# Fitting a helical minibinder to a Crp/Fnr family transcriptional regulator

A surface that mixes hydrocarbon with charge asks two things of a partner: to shield the nonpolar groups from water, and to leave the charged ones solvated or paired. The site on this Crp/Fnr family transcriptional regulator posed that problem across a mostly helical patch, where leucines, valines and a phenylalanine lay alongside several arginines.

Target sequence: MTSLIDHQALLGCPLLEGLTVAQKEAFLADCTVHRFDAPTDILKQGEPTPVFYLIGRGRVEVIYLDKQGNAAVVHVADPGEVLGEVEGLSGTRCASTCRTLPDAIVLSATDELLFRHMPPRLIVRNTAAILQSRLTRDNELRAIAQFFSVEERLCIYLHQFTTDEHPEARLSQSYLAAMVGCSRQTINKLLGDLRREGIIELRRGAILVLDRERLKIDV

Starting binder sequence: VNEADKQKFFDLVEIANRDPTPENNLAAMEQFSKVMGMALADGEEALIQLFEDFEREMERRLSQ

Backbone model:
Amino acid sequence: MTSLIDHQALLGCPLLEGLTVAQKEAFLADCTVHRFDAPTDILKQGEPTPVFYLIGRGRVEVIYLDKQGNAAVVHVADPGEVLGEVEGLSGTRCASTCRTLPDAIVLSATDELLFRHMPPRLIVRNTAAILQSRLTRDNELRAIAQFFSVEERLCIYLHQFTTDEHPEARLSQSYLAAMVGCSRQTINKLLGDLRREGIIELRRGAILVLDRERLKIDV
Amino acid sequence: VNEADKQKFFDLVEIANRDPTPENNLAAMEQFSKVMGMALADGEEALIQLFEDFEREMERRLSQ
Repeated sequence: MTSLIDHQALLGCPLLEGLTVAQKEAFLADCTVHRFDAPTDILKQGEPTPVFYLIGRGRVEVIYLDKQGNAAVVHVADPGEVLGEVEGLSGTRCASTCRTLPDAIVLSATDELLFRHMPPRLIVRNTAAILQSRLTRDNELRAIAQFFSVEERLCIYLHQFTTDEHPEARLSQSYLAAMVGCSRQTINKLLGDLRREGIIELRRGAILVLDRERLKIDV
Repeated sequence: VNEADKQKFFDLVEIANRDPTPENNLAAMEQFSKVMGMALADGEEALIQLFEDFEREMERRLSQ
């Protein structure tokens, strides 16, 4: 069970920063483990947040719904990230929907459990650091949407979701369309253009980036 | 966030830091939840300001 979890990613969780490894392991051992084979909403926008989650395996989409019900993926969270902690700590309703991708494992905790394992000053400091990081990310996304074309945004995101060592992005076309802010038909066209230029290769359930340098856009 | 609630929050965190009993930690947690909720109602920037006020006040108390 625990061997399927990215333990090093969990030890790096920003919420737990400042604890020793032994203290982090004690907290994680008290969390409740949840396994999801299929995509599942673990936090729903506008609903209460009785627990927060740490990602132990897989990825979780953070989705914002506007008043008309239009969805935008605003972040894809990786193992070691925390979701719903601000709402749980503040006693407010979920600001976004969090939906697991397939084969996800998450750990849930209450704020009371967190306070049993961490001194309040450290919780306050780590919460502040997480919020500042999220504000910076949101400002970057706003700039990308304001100053870059749909094609440029696609290039930026494909570059951000890969590295030289891991050039494969396991992203659906529907996910890319929501993230970039265009139709699925437009994403199909743009991916086709990139493939014909030799920049990417399309694989079953994945996009292989062949030339990351040609995807670079100065943001 | 009114100033009285902020000062109570700072006080309770300092108490829990010096004497980390379950009662002191819970009291700090409850006040933190209250002031976070008040600040979040005004927006995420108000939350950031609360956290900046917290760090500034904790530093001030250490220098006294």

All structures and binding outcomes described here were computer predictions, not measurements.

The binder had 64 residues in three helices. From helix 1, F9, V13 and A16 met target V124, R121 and P120, respectively. Helix 2 ran from target P120 and F115 toward L89 and S90, while helix 3 laid L47, F51, F54 and M58 along the target stretch from R121 to L131. Each variant was made from the best design so far, the incumbent, and compared with it.

## A28V

A28V, in binder helix 2, scored about level with the incumbent and was not kept. Alanine had rested against target P120, whereas the larger valine met target F115. Binder N25 made the same switch, F32 gained target L89, and S33 moved its hydrogen bond from the backbone of target L89 to that of S90. The added bulk seemed to redistribute contacts without a net gain.

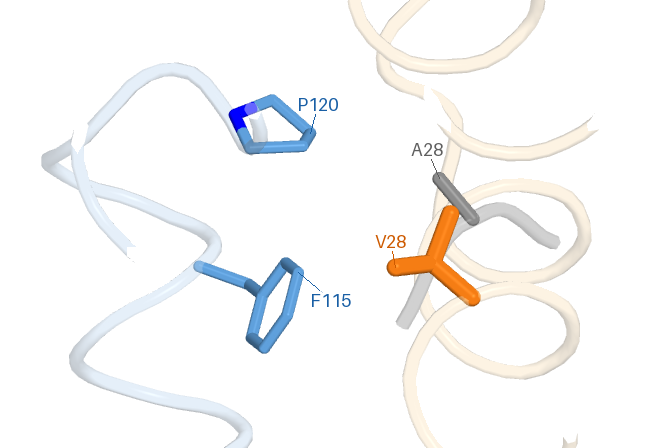
Binder edit A28V is shown with target F115 and P120, with the old side chain in gray, the new one in orange and target residues in blue. Throughout, dashed lines are the polar contacts of just the one model drawn; the text counts only contacts that most of the models share.

## S33V

The calculation strongly disfavored S33V. The serine, in binder helix 2, had formed a hydrogen bond to the backbone of target L89, and with valine there the binder could not be placed reliably. Valine has no hydroxyl and branches close to the main chain, so both the missing bond and crowding were plausible causes.

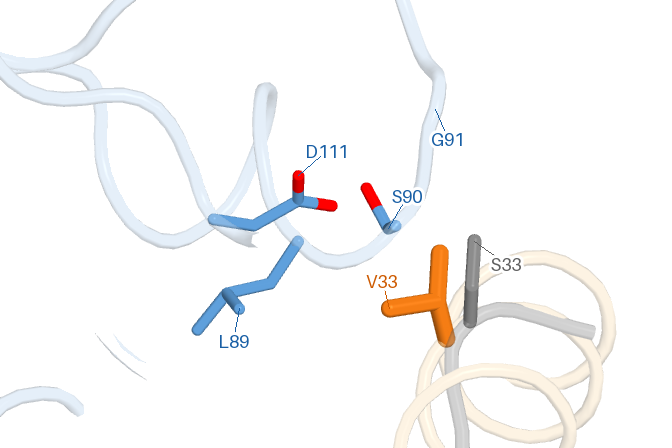
S33V is shown with the variant laid onto the earlier design's pose, beside target L89, S90, G91 and D111.

## L62R

L62R, near the end of binder helix 3, scored below the incumbent. Leucine had only grazed target R121, and its replacement put a second positive charge close to that arginine. Repulsion was the likely cost, since a charge can be felt even where there is little packing to lose.

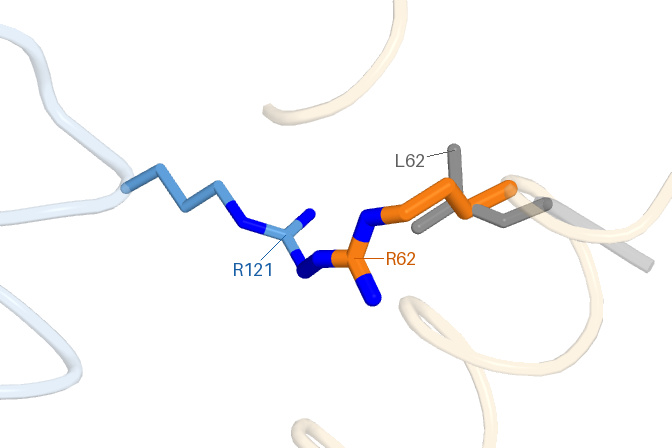
L62R is shown with target R121.

## M29P

The predicted effect of M29P was large and negative. Methionine had packed against target F115 from binder helix 2, and the variant gave no dependable bound arrangement. Proline lacks the amide hydrogen that a helix uses for its backbone bonds, so the edit may have distorted the helix as well as removing a long nonpolar side chain.

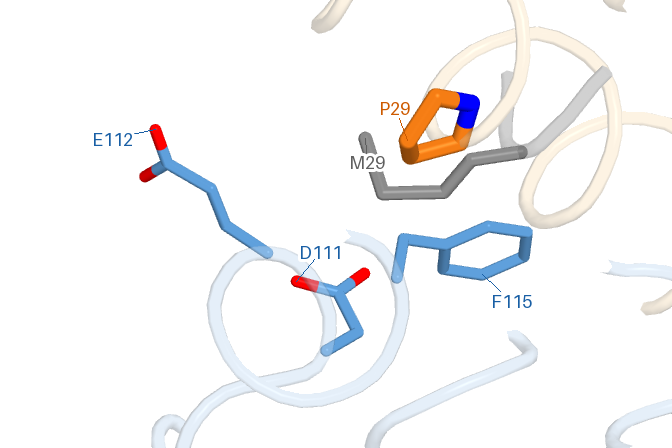
M29P is shown with target D111, E112 and F115.

## L47I

L47I made no appreciable difference to the prediction, and the incumbent stood. Leucine in binder helix 3 had lain against target L131, which isoleucine only brushed. Elsewhere, binder E44 gained contact with target L135, and binder M36 lost target L89. These small shifts may have offset one another.

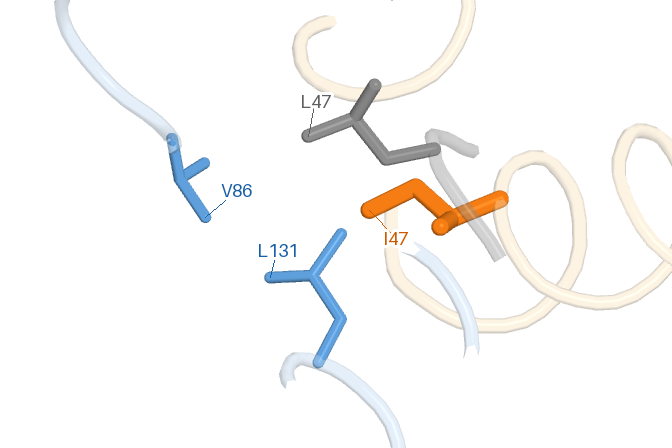
L47I is shown with target V86 and L131.

## F54M

F54M was disfavored by the calculation. The phenylalanine in binder helix 3 had covered target R121 and V124, but the methionine variant had no well-defined placement on the target. A flat, rigid ring can lie against both an arginine and a valine, and a flexible chain was perhaps a poor substitute despite being nonpolar.

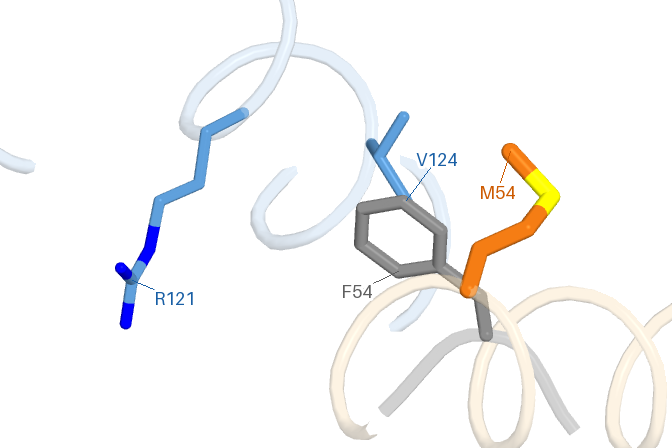
F54M is shown with target R121 and V124.

## M29L

With M29L, the design scored below the incumbent. Leucine packed against target F115 from binder helix 2 just as methionine had, so the contacts did not explain the loss. A preference for methionine's reach and flexibility would fit both this result and the proline one, but remained an inference.

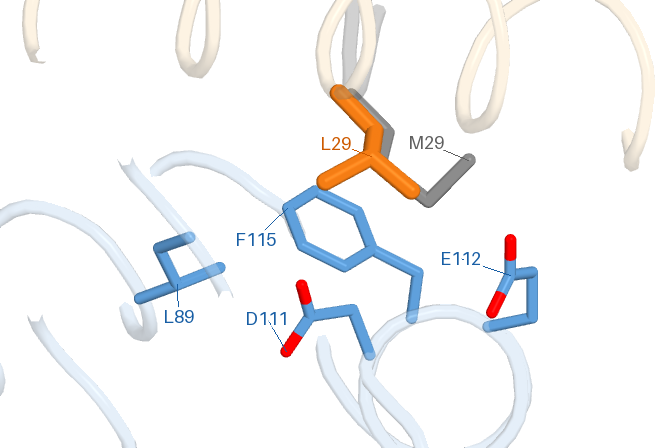
M29L is shown with target L89, D111, E112 and F115.

## S33L

S33L fell far below the incumbent. The edit removed the helix 2 hydroxyl that had bonded to the backbone of target L89, and no trustworthy pose emerged. Because leucine lacks valine's branch beside the main chain, that branch could not account for both losses. More probably, this position needed a small polar group able to approach the target backbone.

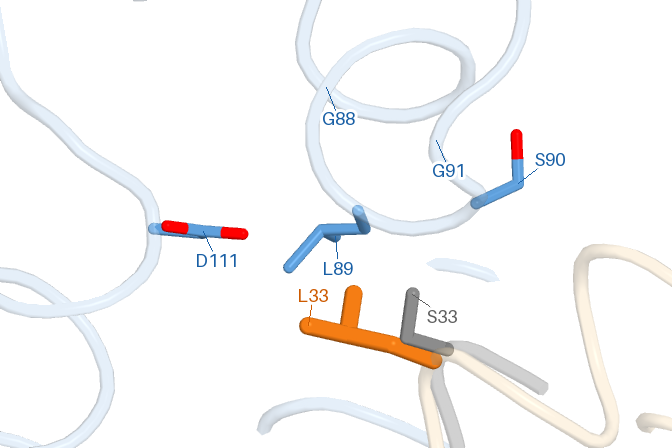
S33L is shown with target G88, L89, S90, G91 and D111.

## N17D

N17D scored far above the incumbent and was carried forward. Asparagine in binder helix 1 had made no persistent contact with the target, whereas aspartate packed against target R121 and formed a salt bridge with it. The two side chains are nearly the same size, which pointed to charge as the source of the gain. Target R121, already flanked by binder V13, F54 and M58, now had a counterion as well. The result complemented L62R, which had brought the opposite charge to the same arginine.

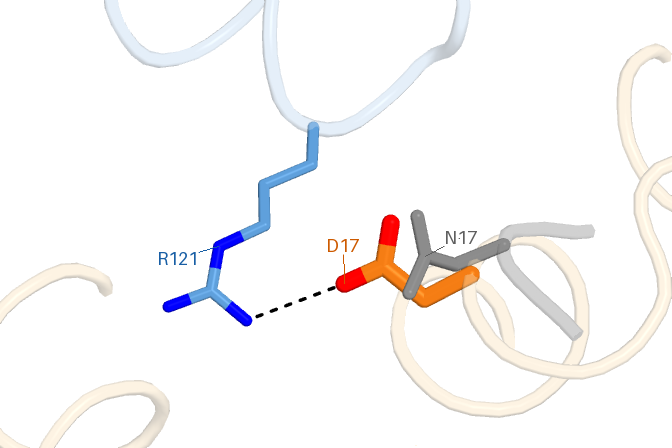
N17D is shown with target R121.

## M58F

The calculation heavily disfavored M58F relative to the new incumbent. Methionine in binder helix 3 had touched target R121, and phenylalanine reached both R121 and V124. However, binder D17 lost its packing against R121, and binder N25 and M29 both left target P120. N25 instead bonded to the backbone of target F115, while M29 met target D111 and E112. The ring appeared to win its extra contact by unsettling the fit of the other helices.

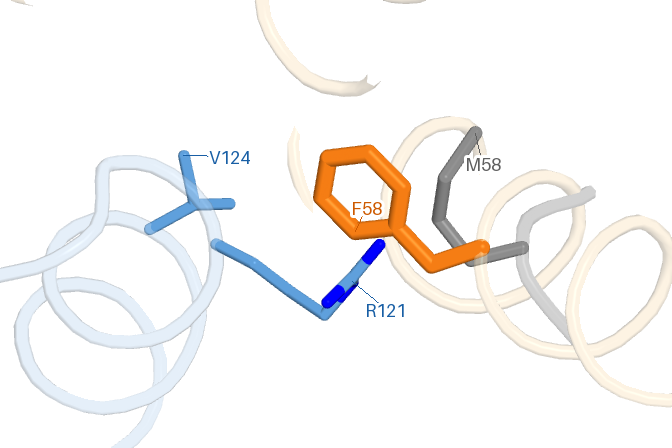
M58F is shown with target R121 and V124.

## M36L

M36L had a positive predicted effect and joined N17D in the incumbent. Methionine in binder helix 2 had contacted target V86, L89 and S90, of which leucine kept the last two. Binder L40 lost its packing on target T92, and binder F51 on target T127, while binder E44 no longer sat near the like charge of target D138. Relief of that repulsion may have helped, as may leucine's smaller loss of flexibility on burial. A gain in predicted binding evidently did not require added contacts.

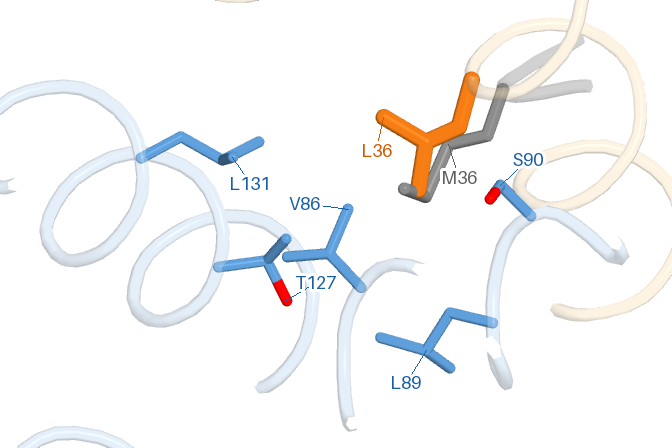
M36L is shown with target V86, L89, S90, T127 and L131.

## F32N

F32N scored far below the incumbent. From the middle of binder helix 2, phenylalanine had packed against target V124 and T127, while asparagine scarcely reached V124. A short amide probably left this surface poorly covered and placed a polar group in largely nonpolar surroundings.

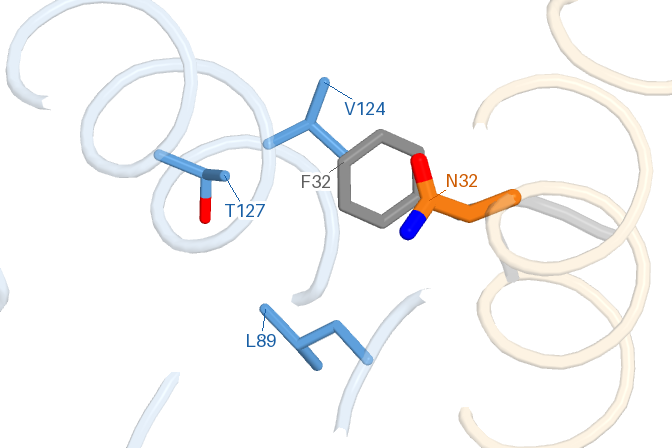
F32N is shown with target L89, V124 and T127.

## F32T

The predicted effect of F32T was negative, though less so than that of F32N. Threonine contacted target L89 and F115 in place of V124 and T127. Binder N25 and M29 lost target P120, which binder V13 picked up, and M29 also traded target I123 for D111 and E112. Threonine's methyl group may have salvaged some packing, but neither small residue replaced the ring.

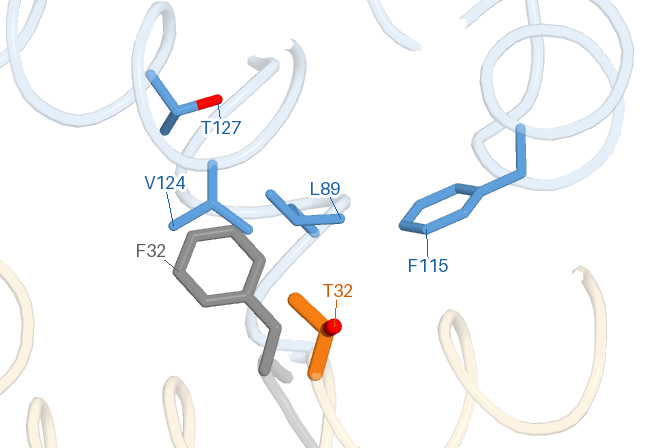
F32T is shown with target L89, F115, V124 and T127.

## M38Q

M38Q was neither favored nor disfavored, and methionine was retained. Neither side chain at this position in binder helix 2 made lasting contact with the target, which probably explained why added polarity was tolerated here.

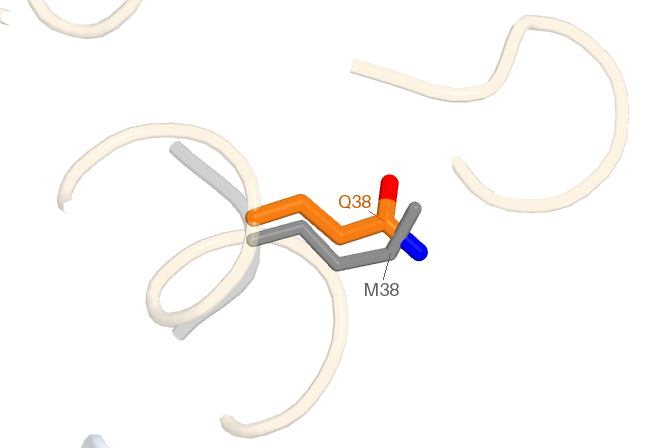
M38Q is shown with no target residue close enough to be drawn.

## L36I

L36I was sharply disfavored by the calculation. Leucine in binder helix 2 had met target L89 and S90, but isoleucine kept only S90. The two are isomers, so the loss suggested a demand for shape: isoleucine branches nearer the backbone, which alters its reach and suits a helix less well. Both methionine and leucine had been able to reach target L89.

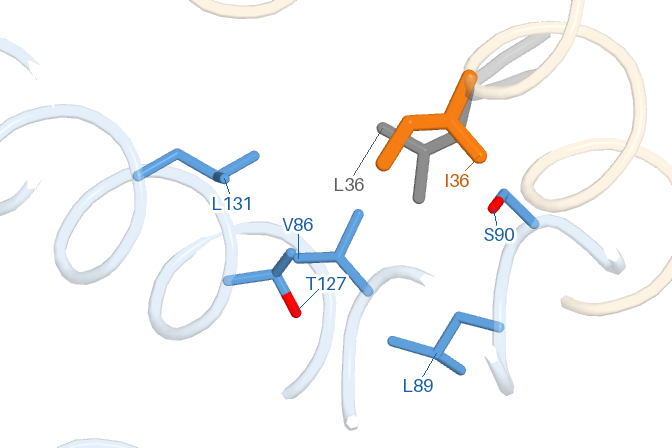
L36I is shown with target V86, L89, S90, T127 and L131.

## N2D

N2D left the prediction essentially unchanged and was not adopted. The position lay in a loop at the binder's amino terminus, where neither residue engaged the target. Set beside N17D, this suggested that an added negative charge helped only when it had a partner within reach.

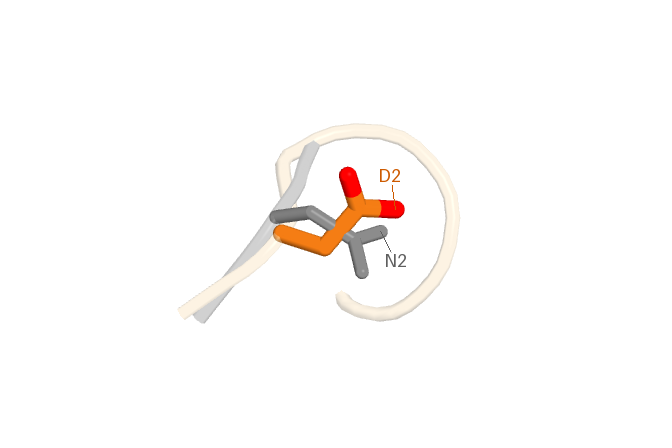
N2D is shown with no target residue near enough to appear.

## E45A

E45A scored on a par with the incumbent, which stayed in place. Neither glutamate nor alanine at this position in binder helix 3 held a steady target contact. Binder D17 lost its packing against target R121 but not its salt bridge, consistent with charge pairing being the more important part of that interaction.

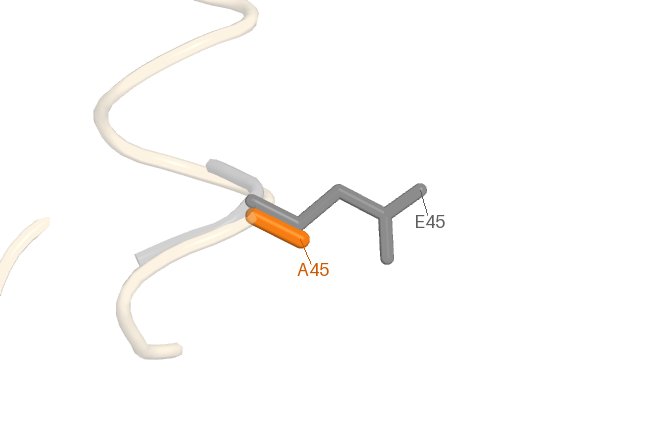
E45A is shown without target residues, as none lay close enough to draw.

## The final design: N17D+M36L

The best design overall carried N17D+M36L. It scored far above the starting binder, and its interface was predicted with confidence.

Final binder sequence: VNEADKQKFFDLVEIADRDPTPENNLAAMEQFSKVLGMALADGEEALIQLFEDFEREMERRLSQ

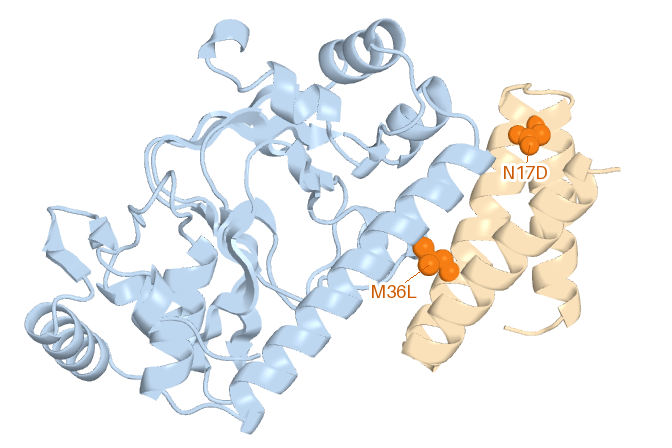
The whole final complex is shown with the target in pale blue, the binder in pale orange and the side chains changed by N17D+M36L as orange spheres.

The predictions favored a binder that paired target R121 with a carboxylate at position 17 and surrounded it with nonpolar V13, F54 and M58. Methionine at 54, phenylalanine at 58 and arginine at 62 were all disfavored. Further along the target, binder F9, F32, L47 and F51 covered the surface from V124 to L131, and position 32 did better with its aromatic ring than with either small polar replacement. The final model also placed binder E44 and I48 against target L135, with salt bridges from E44 to target R142 and from binder E55 to target R125, although no edit tested those positions.

Along helix 2, the calculation preferred methionine at 29 against target F115, P120 and I123, serine at 33 against the backbone of target L89, and leucine at 36 against target L89 and S90. The choices to avoid were proline or leucine at 29, larger nonpolar residues at 33 and isoleucine at 36. Conservative edits at 28 and 47 were tolerated, as were those away from the interface at 2, 38 and 45. Overall, predicted binding was best served by closely matched nonpolar shapes, a small hydrogen-bonding side chain against the target backbone, and a negative charge within reach of target R121.